Q: The target is an HTH arsR-type domain-containing protein: MNLPRPIPAELAELIAARLRVIGDPTRIRLLDVLRDGEQSVQQLTEALGTSQQNASKHLGVLHAAGIVSRRKEGTSAFYAVADKTVYELCEQVCGSLHAQFAELTALVEGAGPVTPARRAG

The starting minibinder is: NKYLEELLDDFKEAIAAGEIPGDDEDVQQIILLLEVLIEMVEEDDPDVEAIFDFVLSLMGDKLPRFRRRLRRIQRRYRRSR

Here is the predicted structure of the unmutated complex.
């Protein structure tokens, strides 16, 4: 699906709101752990090395946005990714950053320790 | 926020009285998130509405008295902004 031209104002607001939810390092790391399957809050907390309160807050934000789902089994609860398109977005951003970093790295290594190169990538 | 603190205290008392099962992860998360909400409201955190909504969803139909109180607190917070 392609973005309409021009983007309607209401759609721009929805896109911006989604990006603000995804644009948090803790939430990106939570989603990364969830790539391998369902996890409890305790498992996510241990994987990230953060407090249970902080993990629960960020999971709540992701859940409210419909990015993760929550499943109850007995008295235990598990989180899973409900909207896998968030990974596609992260992959695109990562690829762009990698290309820019590779260009910067090549400039520094090509110039050596004598004179740093300042080419924009 | 005094109203969130009172709600949290009453929720914990209901658990101690055996009215709410304390070993349920939904219940445990409600406690943690109410504590988080108290701080978020004080700091005017931009994610406060998402957390209100999430806690309301955790309470669901099983905790109607607490859900109604929390929704009332949420409406009061909106008016105070």
């Amino acid at each position: 699906m392609n973005l309409p031209r021009p983007i309607p104002a209401e759609l721009a607001e929805l896109i911006a709101a989604r990006l603000r939810v995804i644009g948090d390092p803790t939430r990106i790391r939570l989603l990364d752990v969830l790539r391998d399957g369902e996890q409890s809050v305790q498992q996510l907390t241990e994987a990230l090395g953060t407090s249970q309160q902080n993990a629960s807050k960020h999971l709540g934000v992701l859940h409210a946005a419909g990015i993760v789902s929550r499943r109850k089994e007995g008295t235990s609860a598990f989180y899973a990714v409900a909207d896998k398109t968030v990974y596609e977005l992260c992959e695109q951003v990562c690829g762009s950053l990698h290309a820019q970093f590779a260009e910067l790295t090549a400039l520094v290594e090509g110039a050596g320790p004598v004179t740093p190169a300042r080419r924009a990538g | 926020n005094k109203y969130l603190e009172e709600l949290l205290d009453d929720f914990k008392e209901a658990i101690a009285a055996g009215e709410i099962p304390g070993d349920d992860e939904d219940v445990q998360q409600i406690i943690l998130l109410l504590e988080v909400l108290i701080e978020m409201v004080e700091e005017d955190d931009p994610d406060v509405e998402a957390i209100f909504d999430f806690v309301l969803s955790l309470m669901g139909d099983k905790l109607p008295r607490f859900r109604r109180r929390l929704r009332r607190i949420q409406r009061r917070y909106r008016r105070s902004r």

A: All structures and binding effects discussed here are computed, not measured.

Q: The first trial changes the binder from D to E at position 47. Is this variant predicted to be the better binder?

A: Yes, predicted better. Both acids form a salt bridge with target R27 and rest against target V61. Elsewhere, binder Q29 gains packing while binder D45 loses a salt bridge and binder F54 some packing, so the cause is unclear. This becomes the template, the best design so far and the base for further substitutions.

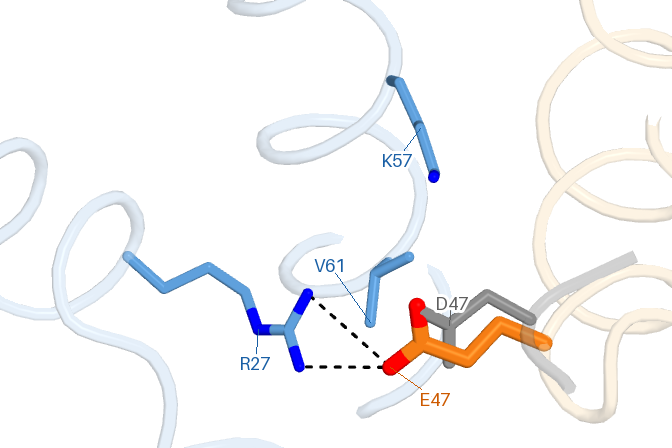
D to E at position 47, with the old side chain gray, the new one orange, and target R27, K57 and V61 blue. Each close-up shows one of several predicted models, with close polar atoms joined by dashes; the text goes by what most predictions agree on, which may be fewer bonds.

Q: Could L to I at position 32 cost the binder some grip?

A: No, the predicted grip stays as before. Either isomer lies against target Q52 and Q53. The template is unchanged.

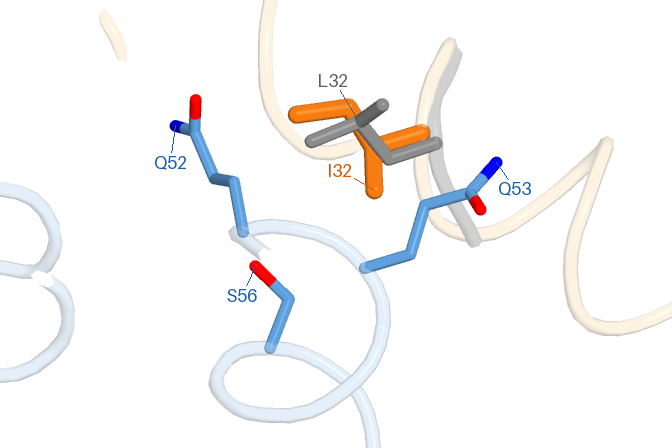
L to I at position 32, with target Q52, Q53 and S56.

Q: Would you keep or drop E to D at position 25?

A: Either way; modelled binding doesn't shift, so the template stands. The shorter acid retains the hydrogen bonds to the backbone of target T75 and A77.

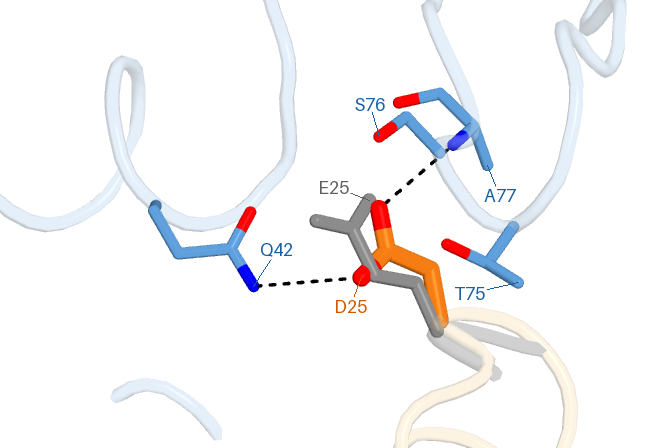
E to D at position 25, with target T75, S76 and A77.

Q: What are I to L at position 20, Q to E at 29, and L to I at both 32 and 58 likely to do to binding?

A: Likely enhance it, and all four enter the template. In the binder's second helix, E29 keeps glutamine's hydrogen bonds to target S56 and Y79 and adds a salt bridge with target R70. Binder L20 has no steady target contact, and both isoleucines keep the old partners. The added charge is a plausible cause, though it isn't tested alone.

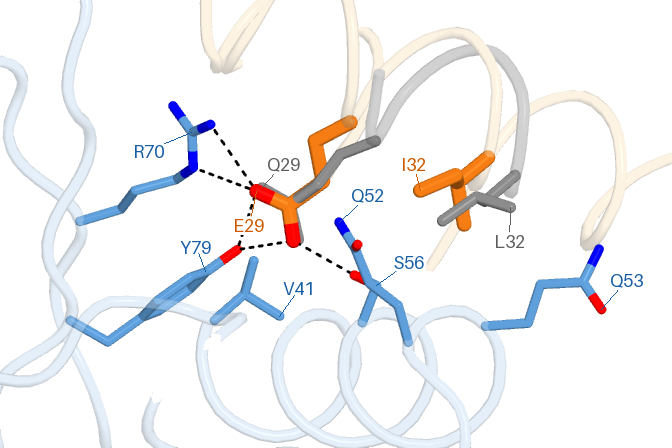
Q to E at position 29 and L to I at 32, with target Q52, Q53, S56, R70 and Y79.

Q: Relative to the template, does E to L at position 35 bind tighter or looser?

A: Neither; predicted affinity matches. Leucine gives up the hydrogen bond to target Q53, suggesting that bond is dispensable. The template keeps E35.

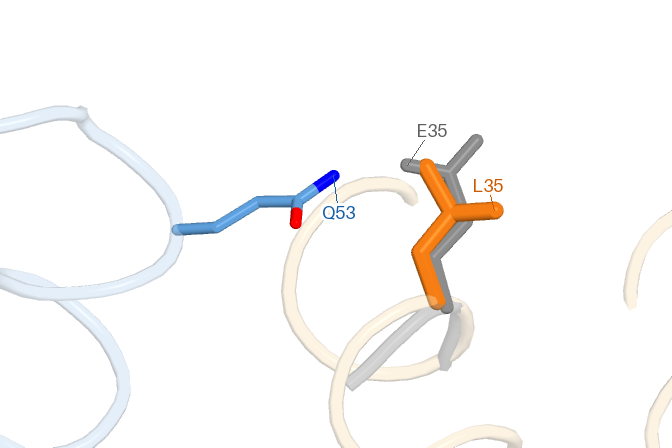
E to L at position 35, with target Q53.

Q: Is a variant with E to D at positions 25 and 47, V to I at 41 and I to L at 58 predicted to be better?

A: No, predicted comparable, so none carries forward. Binder D25 still holds the target backbone, L58 still meets target R70, and binder I41 has no steady partner. Binder D47 loses the bridge to target R27, although the other substitutions could mask a cost.

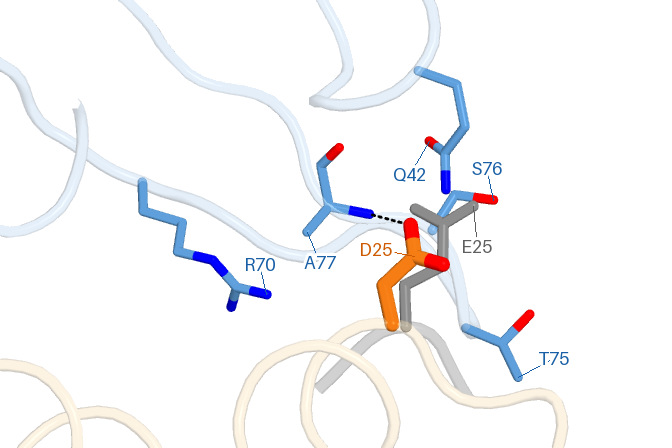
E to D at position 25, with target R70, T75, S76 and A77.

Q: Could D to L at position 24, E to D at 25 and 29, and I to V at 32 weaken the grip?

A: Yes, the predicted grip loosens greatly, and the template stays. Leucine cannot form the salt bridge with target K72. Binder D25 loses the bonds to target T75 and A77, while binder D29 pairs with target R70 and K72 but lets go of target S56 and Y79. Any of these losses may contribute.

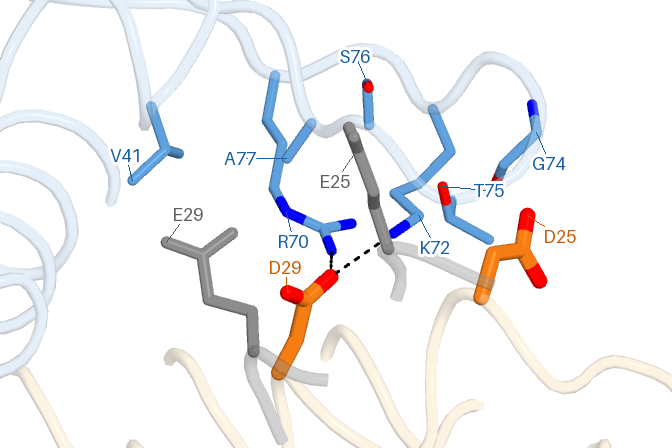
E to D at positions 25 and 29, with target R70, K72, G74 and T75.

Q: Would you keep or drop D to V at position 23?

A: Either way; computed binding doesn't shift. Both residues only graze target T75 from a binder loop, and the template retains aspartate.

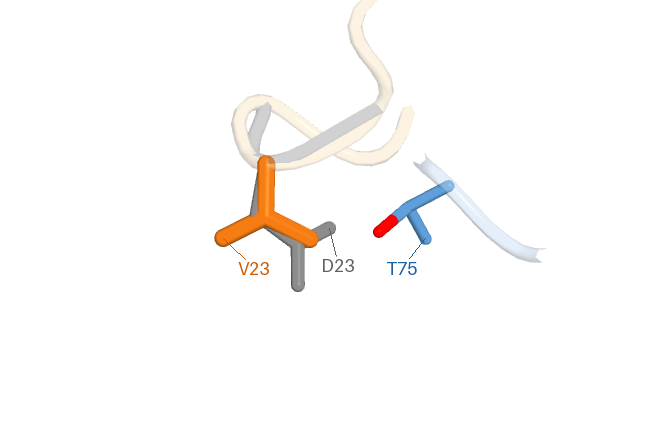
D to V at position 23, with target T75.

Q: What's D to S at position 23 likely to do to binding?

A: Likely nothing, leaving the template as it is. Serine also just brushes target T75, so this position appears not to need its charge.

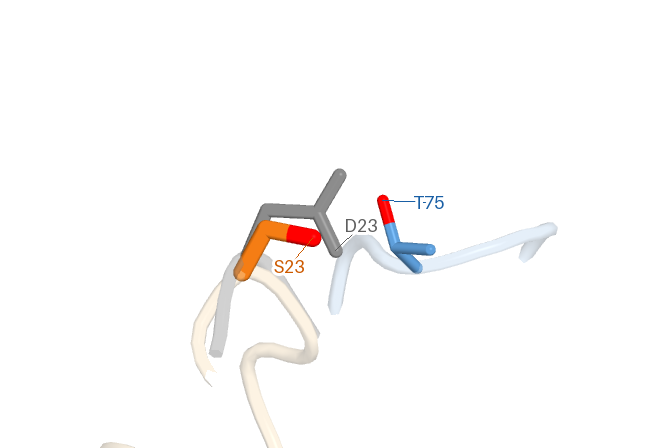
D to S at position 23, with target T75.

Q: Is binding tighter or looser than the template's with D to L at position 23, E to G at 25, M to R at 40 and I to V at 58?

A: Far looser in the prediction, so the set is discarded. The binder can't be placed reliably, leaving no contacts to interpret. Glycine might destabilize the second helix, and arginine might repel target K57, which methionine lay against.

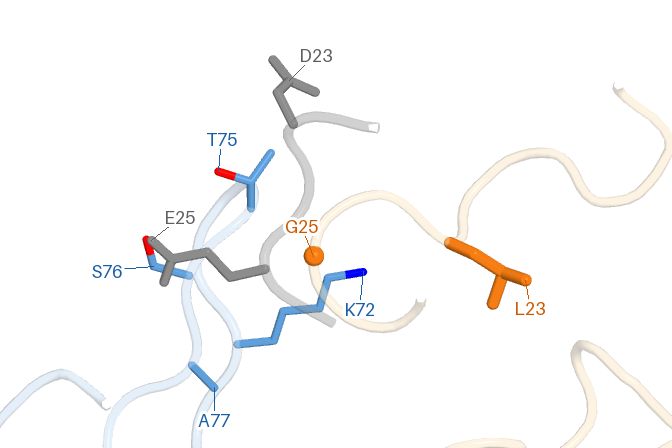
E to G at position 25 and D to L at 23, with target K72, T75, S76 and A77.

Q: Is D to W at position 24 predicted to give a better binder?

A: No, predicted far worse, so the template keeps D24. The salt bridge with target K72 disappears, and neighboring binder E25 loses its backbone bond to target T75 and its packing against target T75 and S76. The aspartate probably anchors this stretch, though lost charge and added bulk can't be separated.

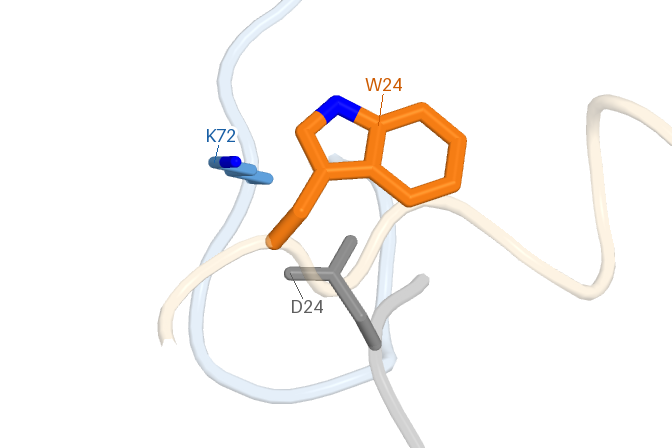
D to W at position 24, with target K72 and the old binder laid onto the new pose.

Q: Could E to M at position 25, D to E at 45, I to V at 51 and S to V at 57 cost some grip?

A: No, the modelled grip stays as before, as does the template. Binder M25 keeps the backbone-to-backbone bond with target T75, which requires no acidic side chain, and binder E45 still pairs with target K57. Binder V51 packs less closely than isoleucine, perhaps offset by binder V57 settling against target H63.

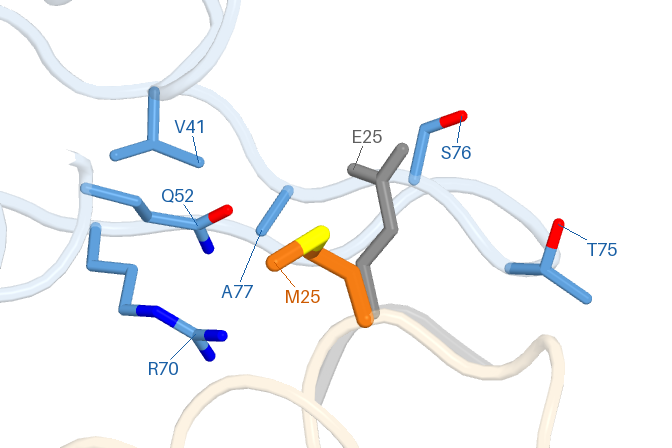
E to M at position 25, with target V41, T75, S76 and A77.

Q: Would you keep or drop E to W at position 25, E to I at 29, I to N at 32 and E to Y at 47?

A: Drop them; predicted binding suffers badly, and no dependable pose emerges. The acids that paired with target R70 and R27 are gone, which may matter, but no single substitution can be blamed.

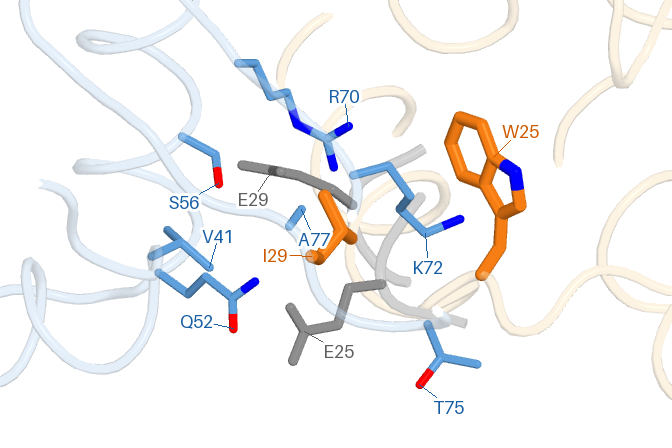
E to W at position 25 and E to I at 29, laid onto the template's pose, with target S56, R70, T75 and A77.

Q: What are D to F at position 24, L to M at 33, E to K at 47 and K to E at 62 likely to do to binding?

A: Likely diminish it greatly, so the template stands. The pose is uncertain, but losing an acid beside target K72 and putting lysine near target R27 could both hurt. Any benefit from removing binder K62's positive charge near target K72 is not enough.

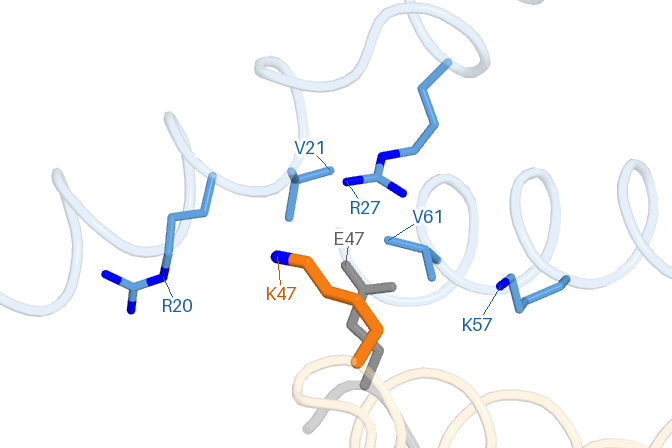
E to K at position 47, with target R20, R27, K57 and V61.

Q: Against the template, is A to M at position 50 tighter or looser?

A: Neither; computed affinity matches, and alanine stays. Methionine reaches beyond target V61 to target A64 and A65, but that extra contact brings no evident gain.

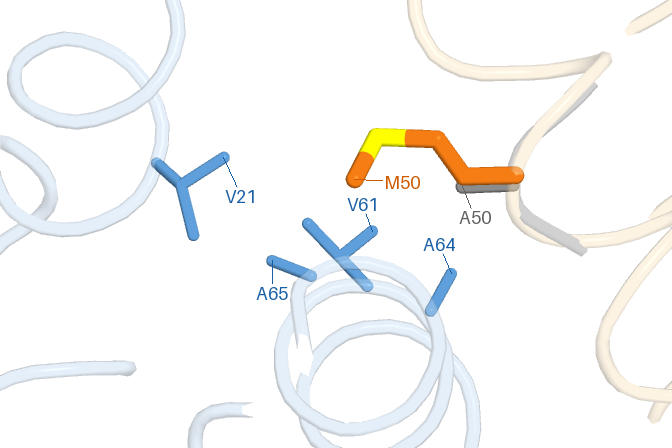
A to M at position 50, with target V61, A64 and A65.

Q: Is binding predicted to improve with E to Q at position 25, D to N at 26, E to K at 35 and E to N at 47?

A: No, predicted far worse, and none is kept. The binder shifts, and all four positions lose steady contact. Neutral amides cannot replace the salt bridges from binder D26 to target R70 and K72, or from binder E47 to target R27, so lost charge is a reasonable suspect.

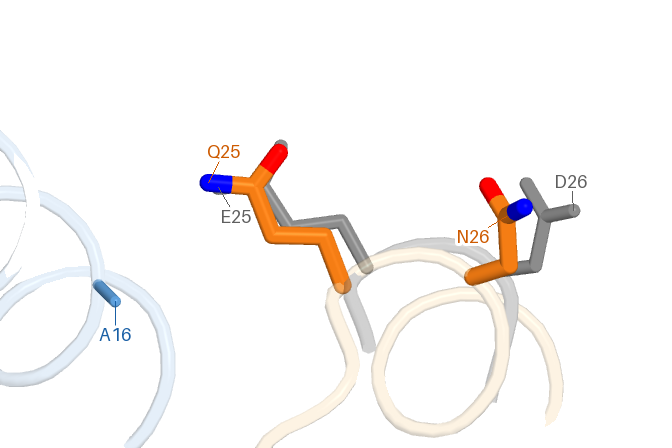
E to Q at position 25 and D to N at 26, with target A16 and the old binder laid onto the new pose.

Q: Could D to G at position 24, E to Q at 47, F to H at 54 and I to Q at 58 loosen the grip?

A: Yes, the predicted grip loosens sharply, so the template is retained. Histidine adds hydrogen bonds to target H63 and Y79, and binder Q58 bonds to target R70. These apparently cannot make up for the salt bridges lost between binder positions 24, 26 and 47 and target K72, R70 and R27, respectively.

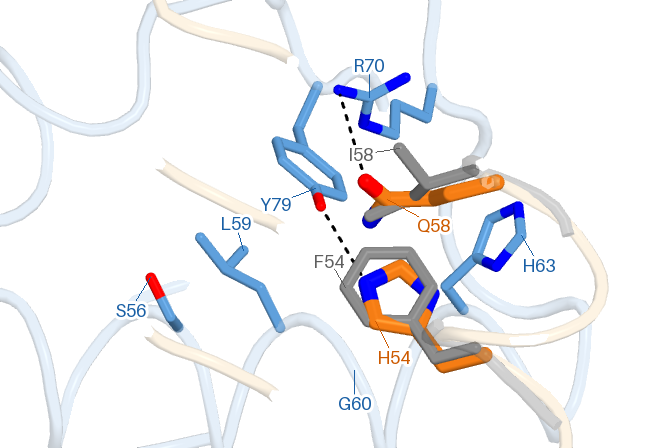
F to H at position 54 and I to Q at 58, with target G60, H63, R70 and Y79.

Q: Which design is best overall?

A: The template from the fourth trial, predicted to bind far better than the start. It carries I to L at position 20, Q to E at 29, L to I at 32 and 58, and D to E at 47: NKYLEELLDDFKEAIAAGELPGDDEDVQEIIILLEVLIEMVEEDDPEVEAIFDFVLSIMGDKLPRFRRRLRRIQRRYRRSR

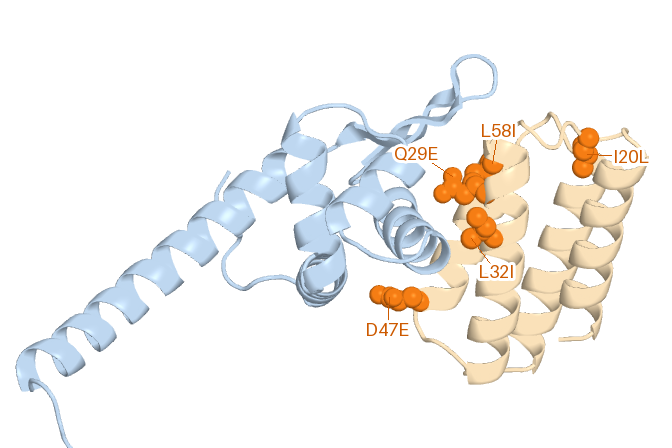
The final complex, with the target pale blue, the binder pale orange and side chains that differ from the start as orange spheres.

Q: What does this target want from a binder?

A: The predictions favor acids facing its basic residues: binder D24 at target K72, D26 at target R70 and K72, E29 at target R70, and E47 at target R27. Glutamate at 29 also reaches target S56 and Y79. Of these positions, only 24 and 47 are tested alone.

Binder position 25 bonds to the target backbone and tolerates aspartate or, in one combination, methionine. Nonpolar binder residues I32, L33, V36, M40, I51, F54 and I58 cover the target's helix from Q52 to H63 and its strand residues R70 and Y79. Binder positions 23, 35 and 50 accept the single substitutions tried.

The predictions disfavor replacing binder D24 with a bulky, uncharged residue or removing several interface acids together, even when new hydrogen bonds form elsewhere.